# Mutating a helical minibinder against a putative pre-16S rRNA nuclease

The target is a putative pre-16S rRNA nuclease from Armatimonadota, possibly one domain of it: MTGLPTAGRIMALDIGSRTIGVAISDETRTIGQPLLTLERPSEGIRRPIGALRRLVKEWAITEIVVGLPLTLDGEMGAQAHRAEAFAETLRHRLGLPVALQDERLTTYEADEALREDGLTPQERKQHVDAVAASLILRRYLAARAGSC

The starting design is an 81-residue minibinder: MTPEEKLKKAIKKFLKTKDIFKFAKEVFDIGDEAEAEEIKKLAKKYRKLIEKNKLLREQKERIYNILLVGEILAKEREANQ

The target's site has two parts. One is a patch of strands and loops that includes Arg9, Ile24 to Asp26 and Ile31 to Leu35. The other is a helical face, where Leu114, Val131 and Leu135 lie among charged residues such as Glu116, Asp117 and Arg138. The binder's second helix meets the patch, its third reaches the helical face, and its fourth spans both.

All structures and binding outcomes here are computed predictions, not measurements. Each design is built on the current lead, initially the starting design, and compared with it. Mutations always refer to the binder.

## Phe21 to Tyr, Lys44 to Arg and Glu71 to Ala

Phe21 rests against the target's Arg9, Ile24, Ser25, Asp26, Ile31 and Gln33. Lys44 touches the target's Asp117, and Glu71 places its negative charge near that same acid.

The design scores far below the current lead. Arg44 forms a salt bridge with Asp117 and Ala71 removes the charge conflict, both seemingly helpful. Tyr21, however, hydrogen-bonds to Arg9 while losing Ile24, Ser25 and Ile31. Its hydroxyl may displace the ring, though three simultaneous mutations leave the cause open.

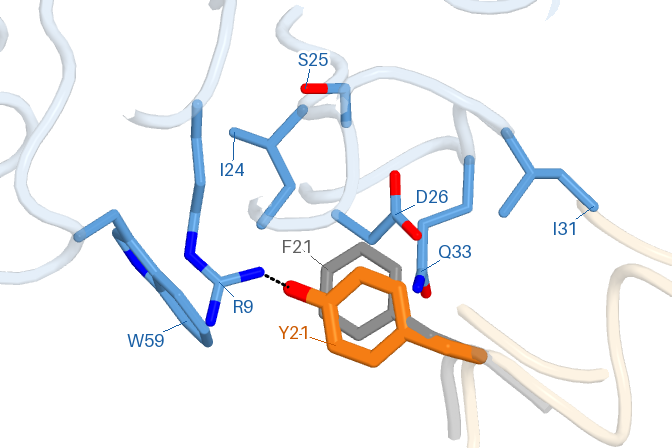
Phe21 to Tyr near the target's Arg9, Ile24 and Gln33, with the old side chain gray, the new one orange and target residues blue. In every panel, a dashed line is a polar contact in that particular model; the text follows the consensus of the predictions, so the two can differ.

## Leu73 to Met

Leu73, on the fourth helix, leans against the target's Arg138.

The mutation is predicted to be neutral, and the lead stays. Met73 keeps that contact, so a flexible nonpolar chain apparently serves about as well as leucine beside the arginine.

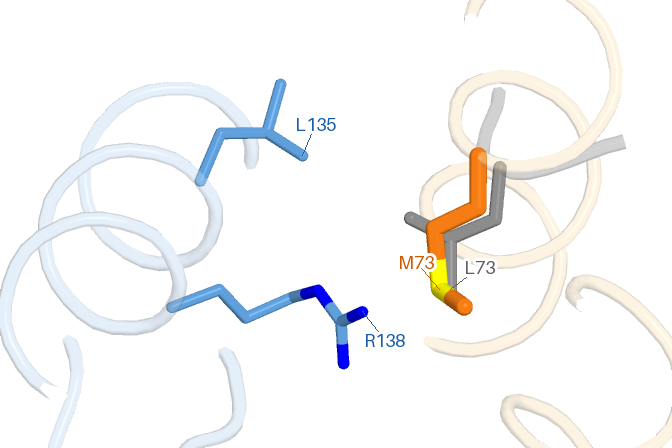
Leu73 to Met beside the target's Leu135 and Arg138.

## Phe21 to Met, Arg62 to Leu and Asn65 to Tyr

Phe21 covers the strand patch. Arg62 hydrogen-bonds to the target's Gln33 and touches Leu35, while Asn65 hydrogen-bonds to the target's His127 and lies against Pro34 and Val131.

This combination comes out far behind in the prediction. The binder cannot be placed reliably, so there are no new contacts to read. Removing an aromatic ring and two hydrogen-bonding side chains together may disturb too much of the interface.

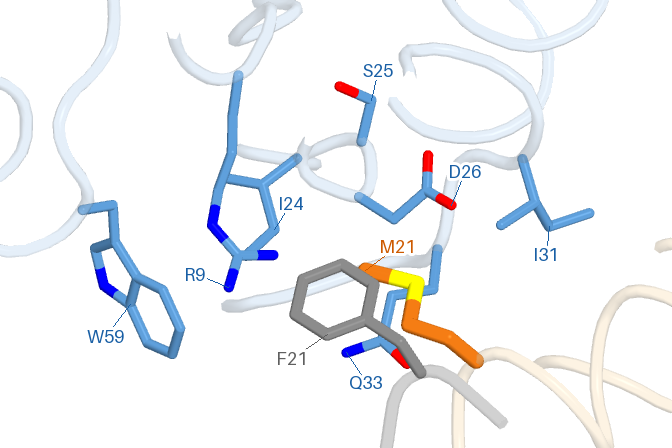
Phe21 to Met, with the target's Arg9, Ile24, Ile31 and Gln33.

## Phe21 to Leu

Here the ring lying across the target's Arg9, Ile24 and their neighbors is the only thing changed.

Predicted affinity is much lower. Leu21 retains only the target's Asp26 and Gln33, showing that a mutation here can do great harm by itself. With the tyrosine and methionine designs, this suggests that the patch prefers a broad, flat ring with no polar tip.

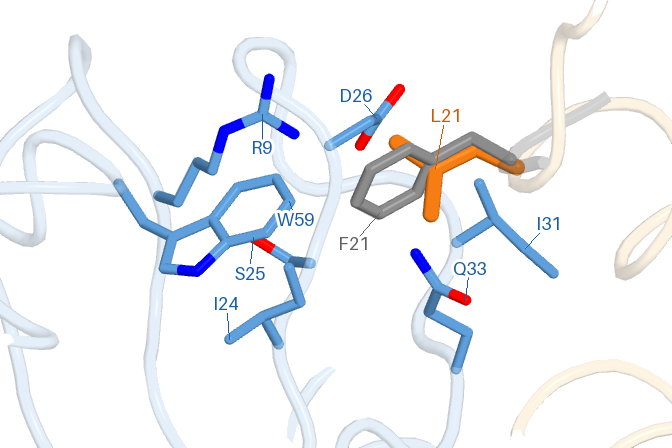
Phe21 to Leu among the target's Ile24, Asp26 and Gln33.

## Tyr64 to Leu

Tyr64, on the fourth helix, contacts the target's Leu119 and His127.

The design scores level with the current lead and is not adopted. Leu64 keeps His127 but gives up Leu119. In this background, the ring's extra reach seems to add little.

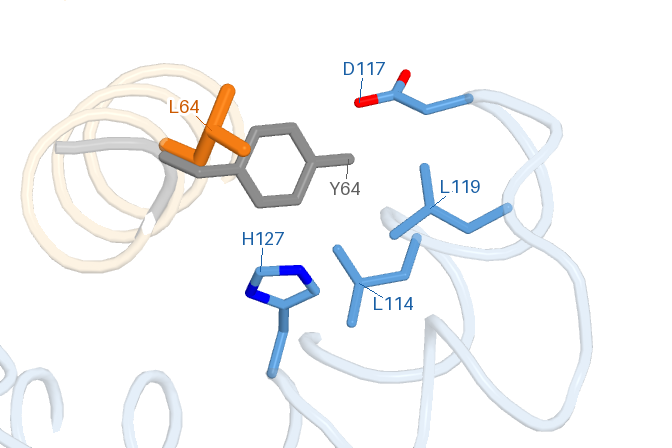
Tyr64 to Leu near the target's Leu119 and His127.

## Val69 to Tyr

Val69 sits against the target's Pro34 and Val131, where the two parts of the site meet.

The mutation is predicted to be deleterious. Tyr69 keeps Pro34 and reaches the target's Gln33, Ser134 and Leu135, but leaves Val131. Meanwhile, the binder's Lys25 and Phe28 lose the target's Ile31, and its Asp32 loses a salt bridge to the target's Arg138. The larger ring probably wedges the second helix away, so one residue's gains come at its neighbors' expense.

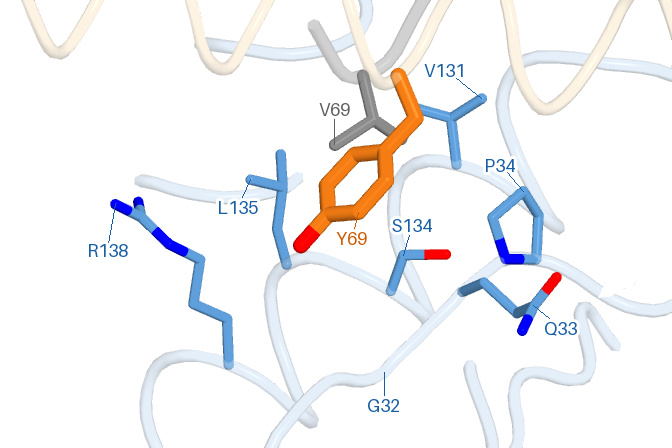
Val69 to Tyr amid the target's Pro34, Val131, Ser134 and Leu135.

## Phe28 to Gly, Arg47 to Tyr and Leu68 to Gln

Phe28 contacts the target's Ile31, and Arg47 only grazes its Asp117 and Leu119. Leu68 lies against the target's Leu114, His127 and Val131.

The design scores below the current lead. Neither Gly28 nor Tyr47 holds a lasting contact with the target. Gln68 keeps Leu114 and hydrogen-bonds to Asp117, but loses His127 and Val131. Lost nonpolar contact is a plausible cause, as is glycine's tendency to destabilize helices.

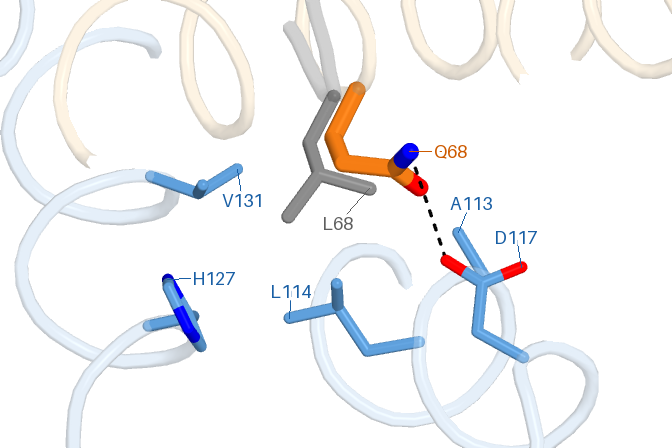
Leu68 to Gln near the target's Leu114, Asp117 and Val131.

## Phe28 to Ile

Phe28, which rests on the target's loop residue Ile31, now changes alone.

Predicted affinity falls. Ile28 loses Ile31 and merely brushes the target's Gly32 and Arg138. Isoleucine is strongly hydrophobic too, so the ring's reach and shape are likely what is missing.

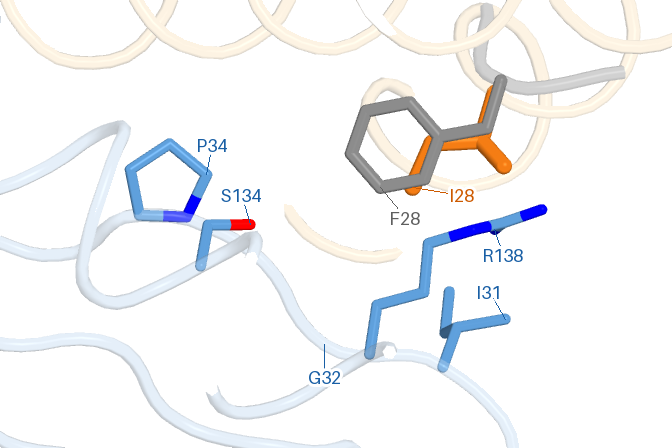
Phe28 to Ile near the target's Ile31, Gly32 and Arg138.

## Ile20 to Arg, Lys40 to Glu and Ile72 to Trp

Ile20 touches the target's Gln33. Lys40 lies against the target's Glu116 and Asp117, hydrogen-bonding to the Glu116 backbone. Ile72 fits against the target's Ala110, Ala113 and Leu135.

Together these are predicted to be severely damaging, and no dependable binding arrangement emerges. Glu40 could be repelled by the acids, Trp72 could be too bulky, and Arg20 could bury a charge. This design cannot separate those explanations.

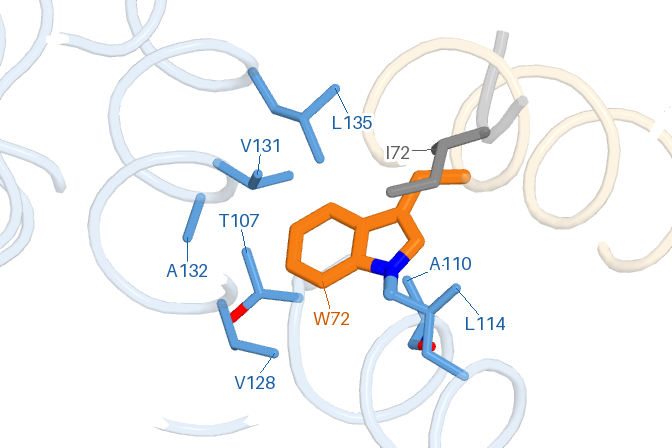
Ile72 to Trp, with the target's Ala110, Leu114, Val131 and Leu135.

## Phe28 to Met, Leu68 to Met and Leu73 to Tyr

On the target, Phe28 meets Ile31, Leu68 meets Leu114, His127 and Val131, and Leu73 meets Arg138.

The design comes out behind in the prediction. Met28 keeps Ile31 and adds the target's Gln33, and Tyr73 stays on Arg138. Met68 keeps Leu114 but trades His127 and Val131 for the target's Asp117. Gln68 also left Val131, which hints that this contact matters, although neither mutation is tested alone.

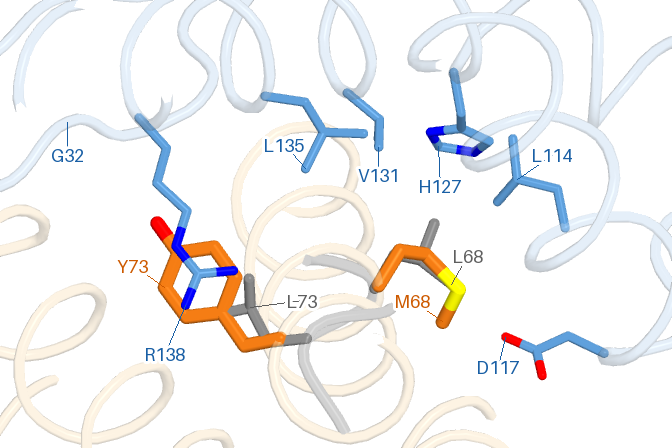
Leu68 to Met and Leu73 to Tyr, with the target's Leu114, Asp117, Val131 and Arg138.

## Leu73 to Ile

Leu73, lying against the target's Arg138, is exchanged for its isomer.

The mutation is predicted to be beneficial, and this design becomes the current lead. Ile73 still touches Arg138. The binder's Ile72 gains the target's Glu109, while its Tyr64 and Leu68 lose the target's Leu119 and His127, respectively. Similar shifts accompanied the neutral Met73, so they do not explain the gain. Branching close to the backbone may simply fit better here.

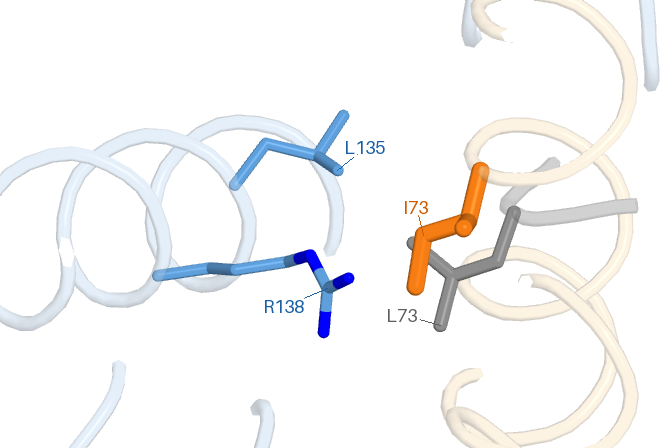
Leu73 to Ile beside the target's Leu135 and Arg138.

## Gln59 to Glu, Glu61 to Ile and Leu68 to Val

Gln59 has no persistent target contact, and Glu61 only skims the target's His127. Leu68 now touches the target's Leu114 and Val131.

This design scores above the current lead and replaces it, carrying all three mutations forward. Glu59 remains off the interface, Ile61 settles against His127, and Val68 keeps both nonpolar partners. The binder's Tyr64 also gains Leu114 and a hydrogen bond to the target's Asp117. Better cover of His127 or a more compact residue at 68 could be responsible, but neither is isolated.

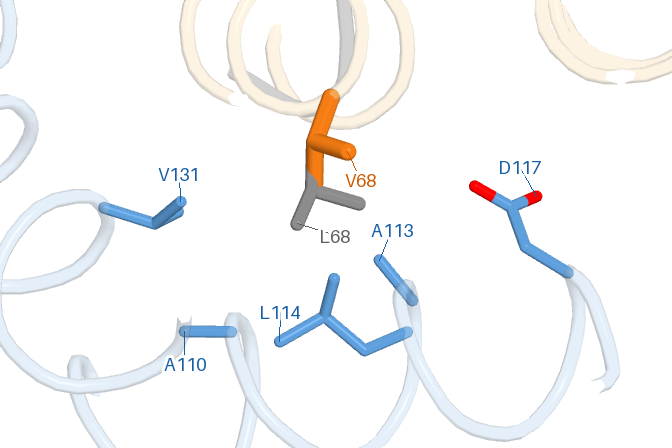
Leu68 to Val near the target's Leu114 and Val131.

## Ile61 to Val

The newly introduced Ile61 rests on the target's His127.

Predicted affinity is essentially unchanged, so Ile61 stays. Val61 makes the same contact, suggesting that isoleucine's extra carbon contributes little.

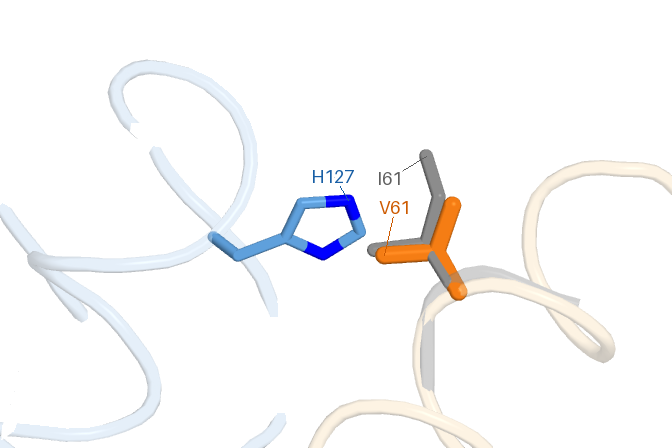
Ile61 to Val beside the target's His127.

## Arg47 to Lys, Tyr64 to Trp and Ile66 to Leu

Arg47 lightly touches the target's Asp117 and Leu119. Tyr64 now contacts the target's Leu114, Leu119 and His127 and hydrogen-bonds to Asp117. Ile66 lies on the target's Pro34.

The design scores far below the current lead. Lys47 stays clear of the target, Trp64 merely touches Asp117, and Leu66 adds the target's Gln33 to Pro34. The binder's Arg62 loses its hydrogen bond to Gln33, and its Val69 loses Pro34. Since the smaller Leu64 was tolerated earlier, tryptophan's bulk may be shifting the helix, though Leu66 could also be responsible.

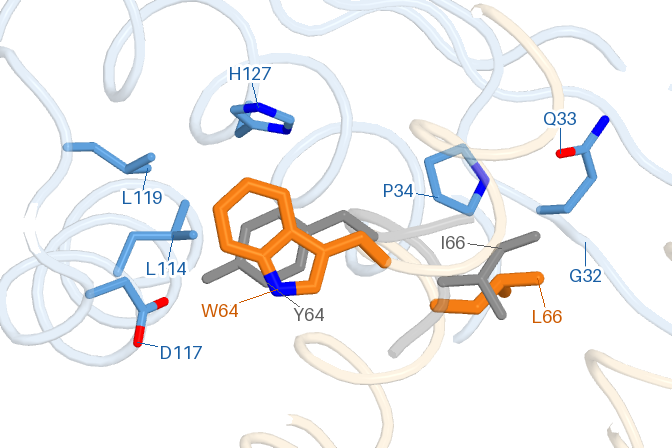
Tyr64 to Trp and Ile66 to Leu, with the target's Gln33, Pro34, Asp117 and His127.

## Lys25 to Tyr

Lys25, on the second helix, lies alongside the target's Ile31.

The mutation is predicted to be damaging. Tyr25 keeps Ile31 and no contact is lost, so the contacts offer no explanation. Lysine's flexibility, or its charge near the target's Asp26, might suit this position better.

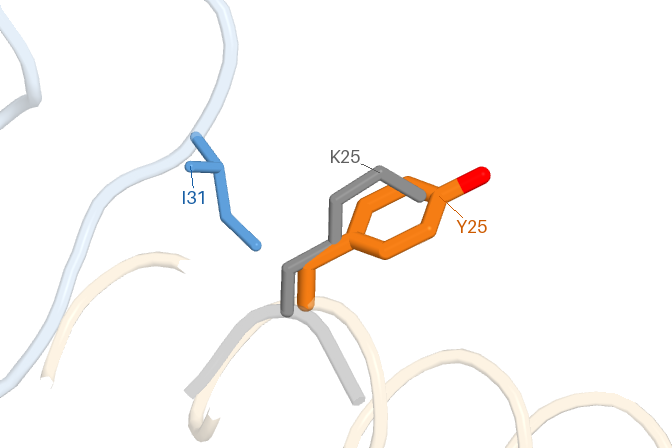
Lys25 to Tyr beside the target's Ile31.

## Asn53 to Lys

Asn53 sits in a binder loop and makes no regular contact with the target.

The design comes out ahead in the prediction and becomes the current lead. Lys53 is also away from the target, and the only contact change is that the binder's Phe21 leaves the target's Ser25. Any benefit is presumably indirect, perhaps through loop conformation or overall charge.

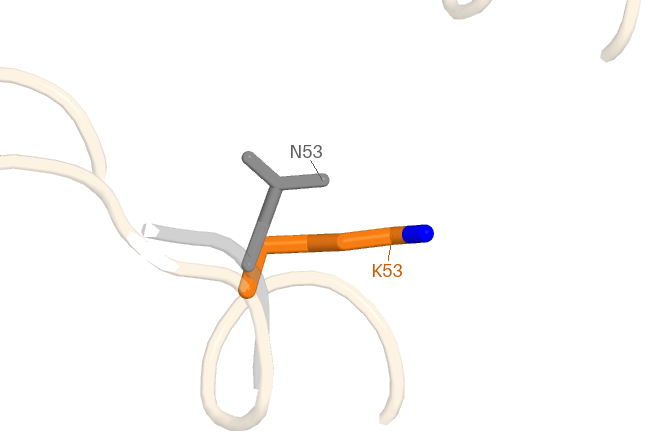
Asn53 to Lys, with no target residue close enough to be drawn.

## The final design

The best design carries Asn53 to Lys, Gln59 to Glu, Glu61 to Ile, Leu68 to Val and Leu73 to Ile. It scores far above the starting design, with a confidently predicted interface.

Its sequence is: MTPEEKLKKAIKKFLKTKDIFKFAKEVFDIGDEAEAEEIKKLAKKYRKLIEKKKLLREEKIRIYNILVVGEIIAKEREANQ

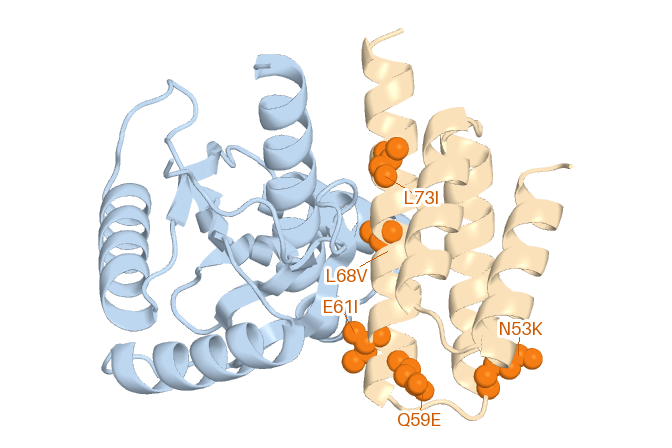
The whole final complex, with the target pale blue, the binder pale orange and side chains that differ from the start as orange spheres.

## What this target wants from a binder

At the strand and loop patch, the predictions favor phenylalanine at binder position 21, against the target's Arg9, Ile24, Asp26 and Gln33. They also favor Phe28 and Lys25 beside the target's Ile31.

Along the binder's fourth helix, they favor compact, branched nonpolar side chains. On the target, Ile or Val at 61 covers His127, Val68 meets Leu114 and Val131, Val69 meets Pro34 and Val131, Ile72 meets Ala113 and Leu135, and Ile73 meets Arg138. Of these, only Val69 and Ile73 outscore an alternative in single mutations. Position 64 accepts tyrosine or, at least in the starting design, leucine.

Polar contacts complete the modelled interface, although none is tested alone. The binder's Arg62, Tyr64 and Asn65 hydrogen-bond to the target's Gln33, Asp117 and His127, respectively. The binder's Asp32, Arg47, Lys75 and Glu76 pair in turn with the target's Arg138, Glu123, Glu116 and Arg139.

The predictions argue against replacing either phenylalanine or putting tyrosine at 25 or 69. More tentatively, they disfavor tryptophan at 64 or 72, longer chains at 68, and an acid facing the target's Glu116 and Asp117 from position 40. Overall, they favor side chains that fit without displacing their neighbors' contacts.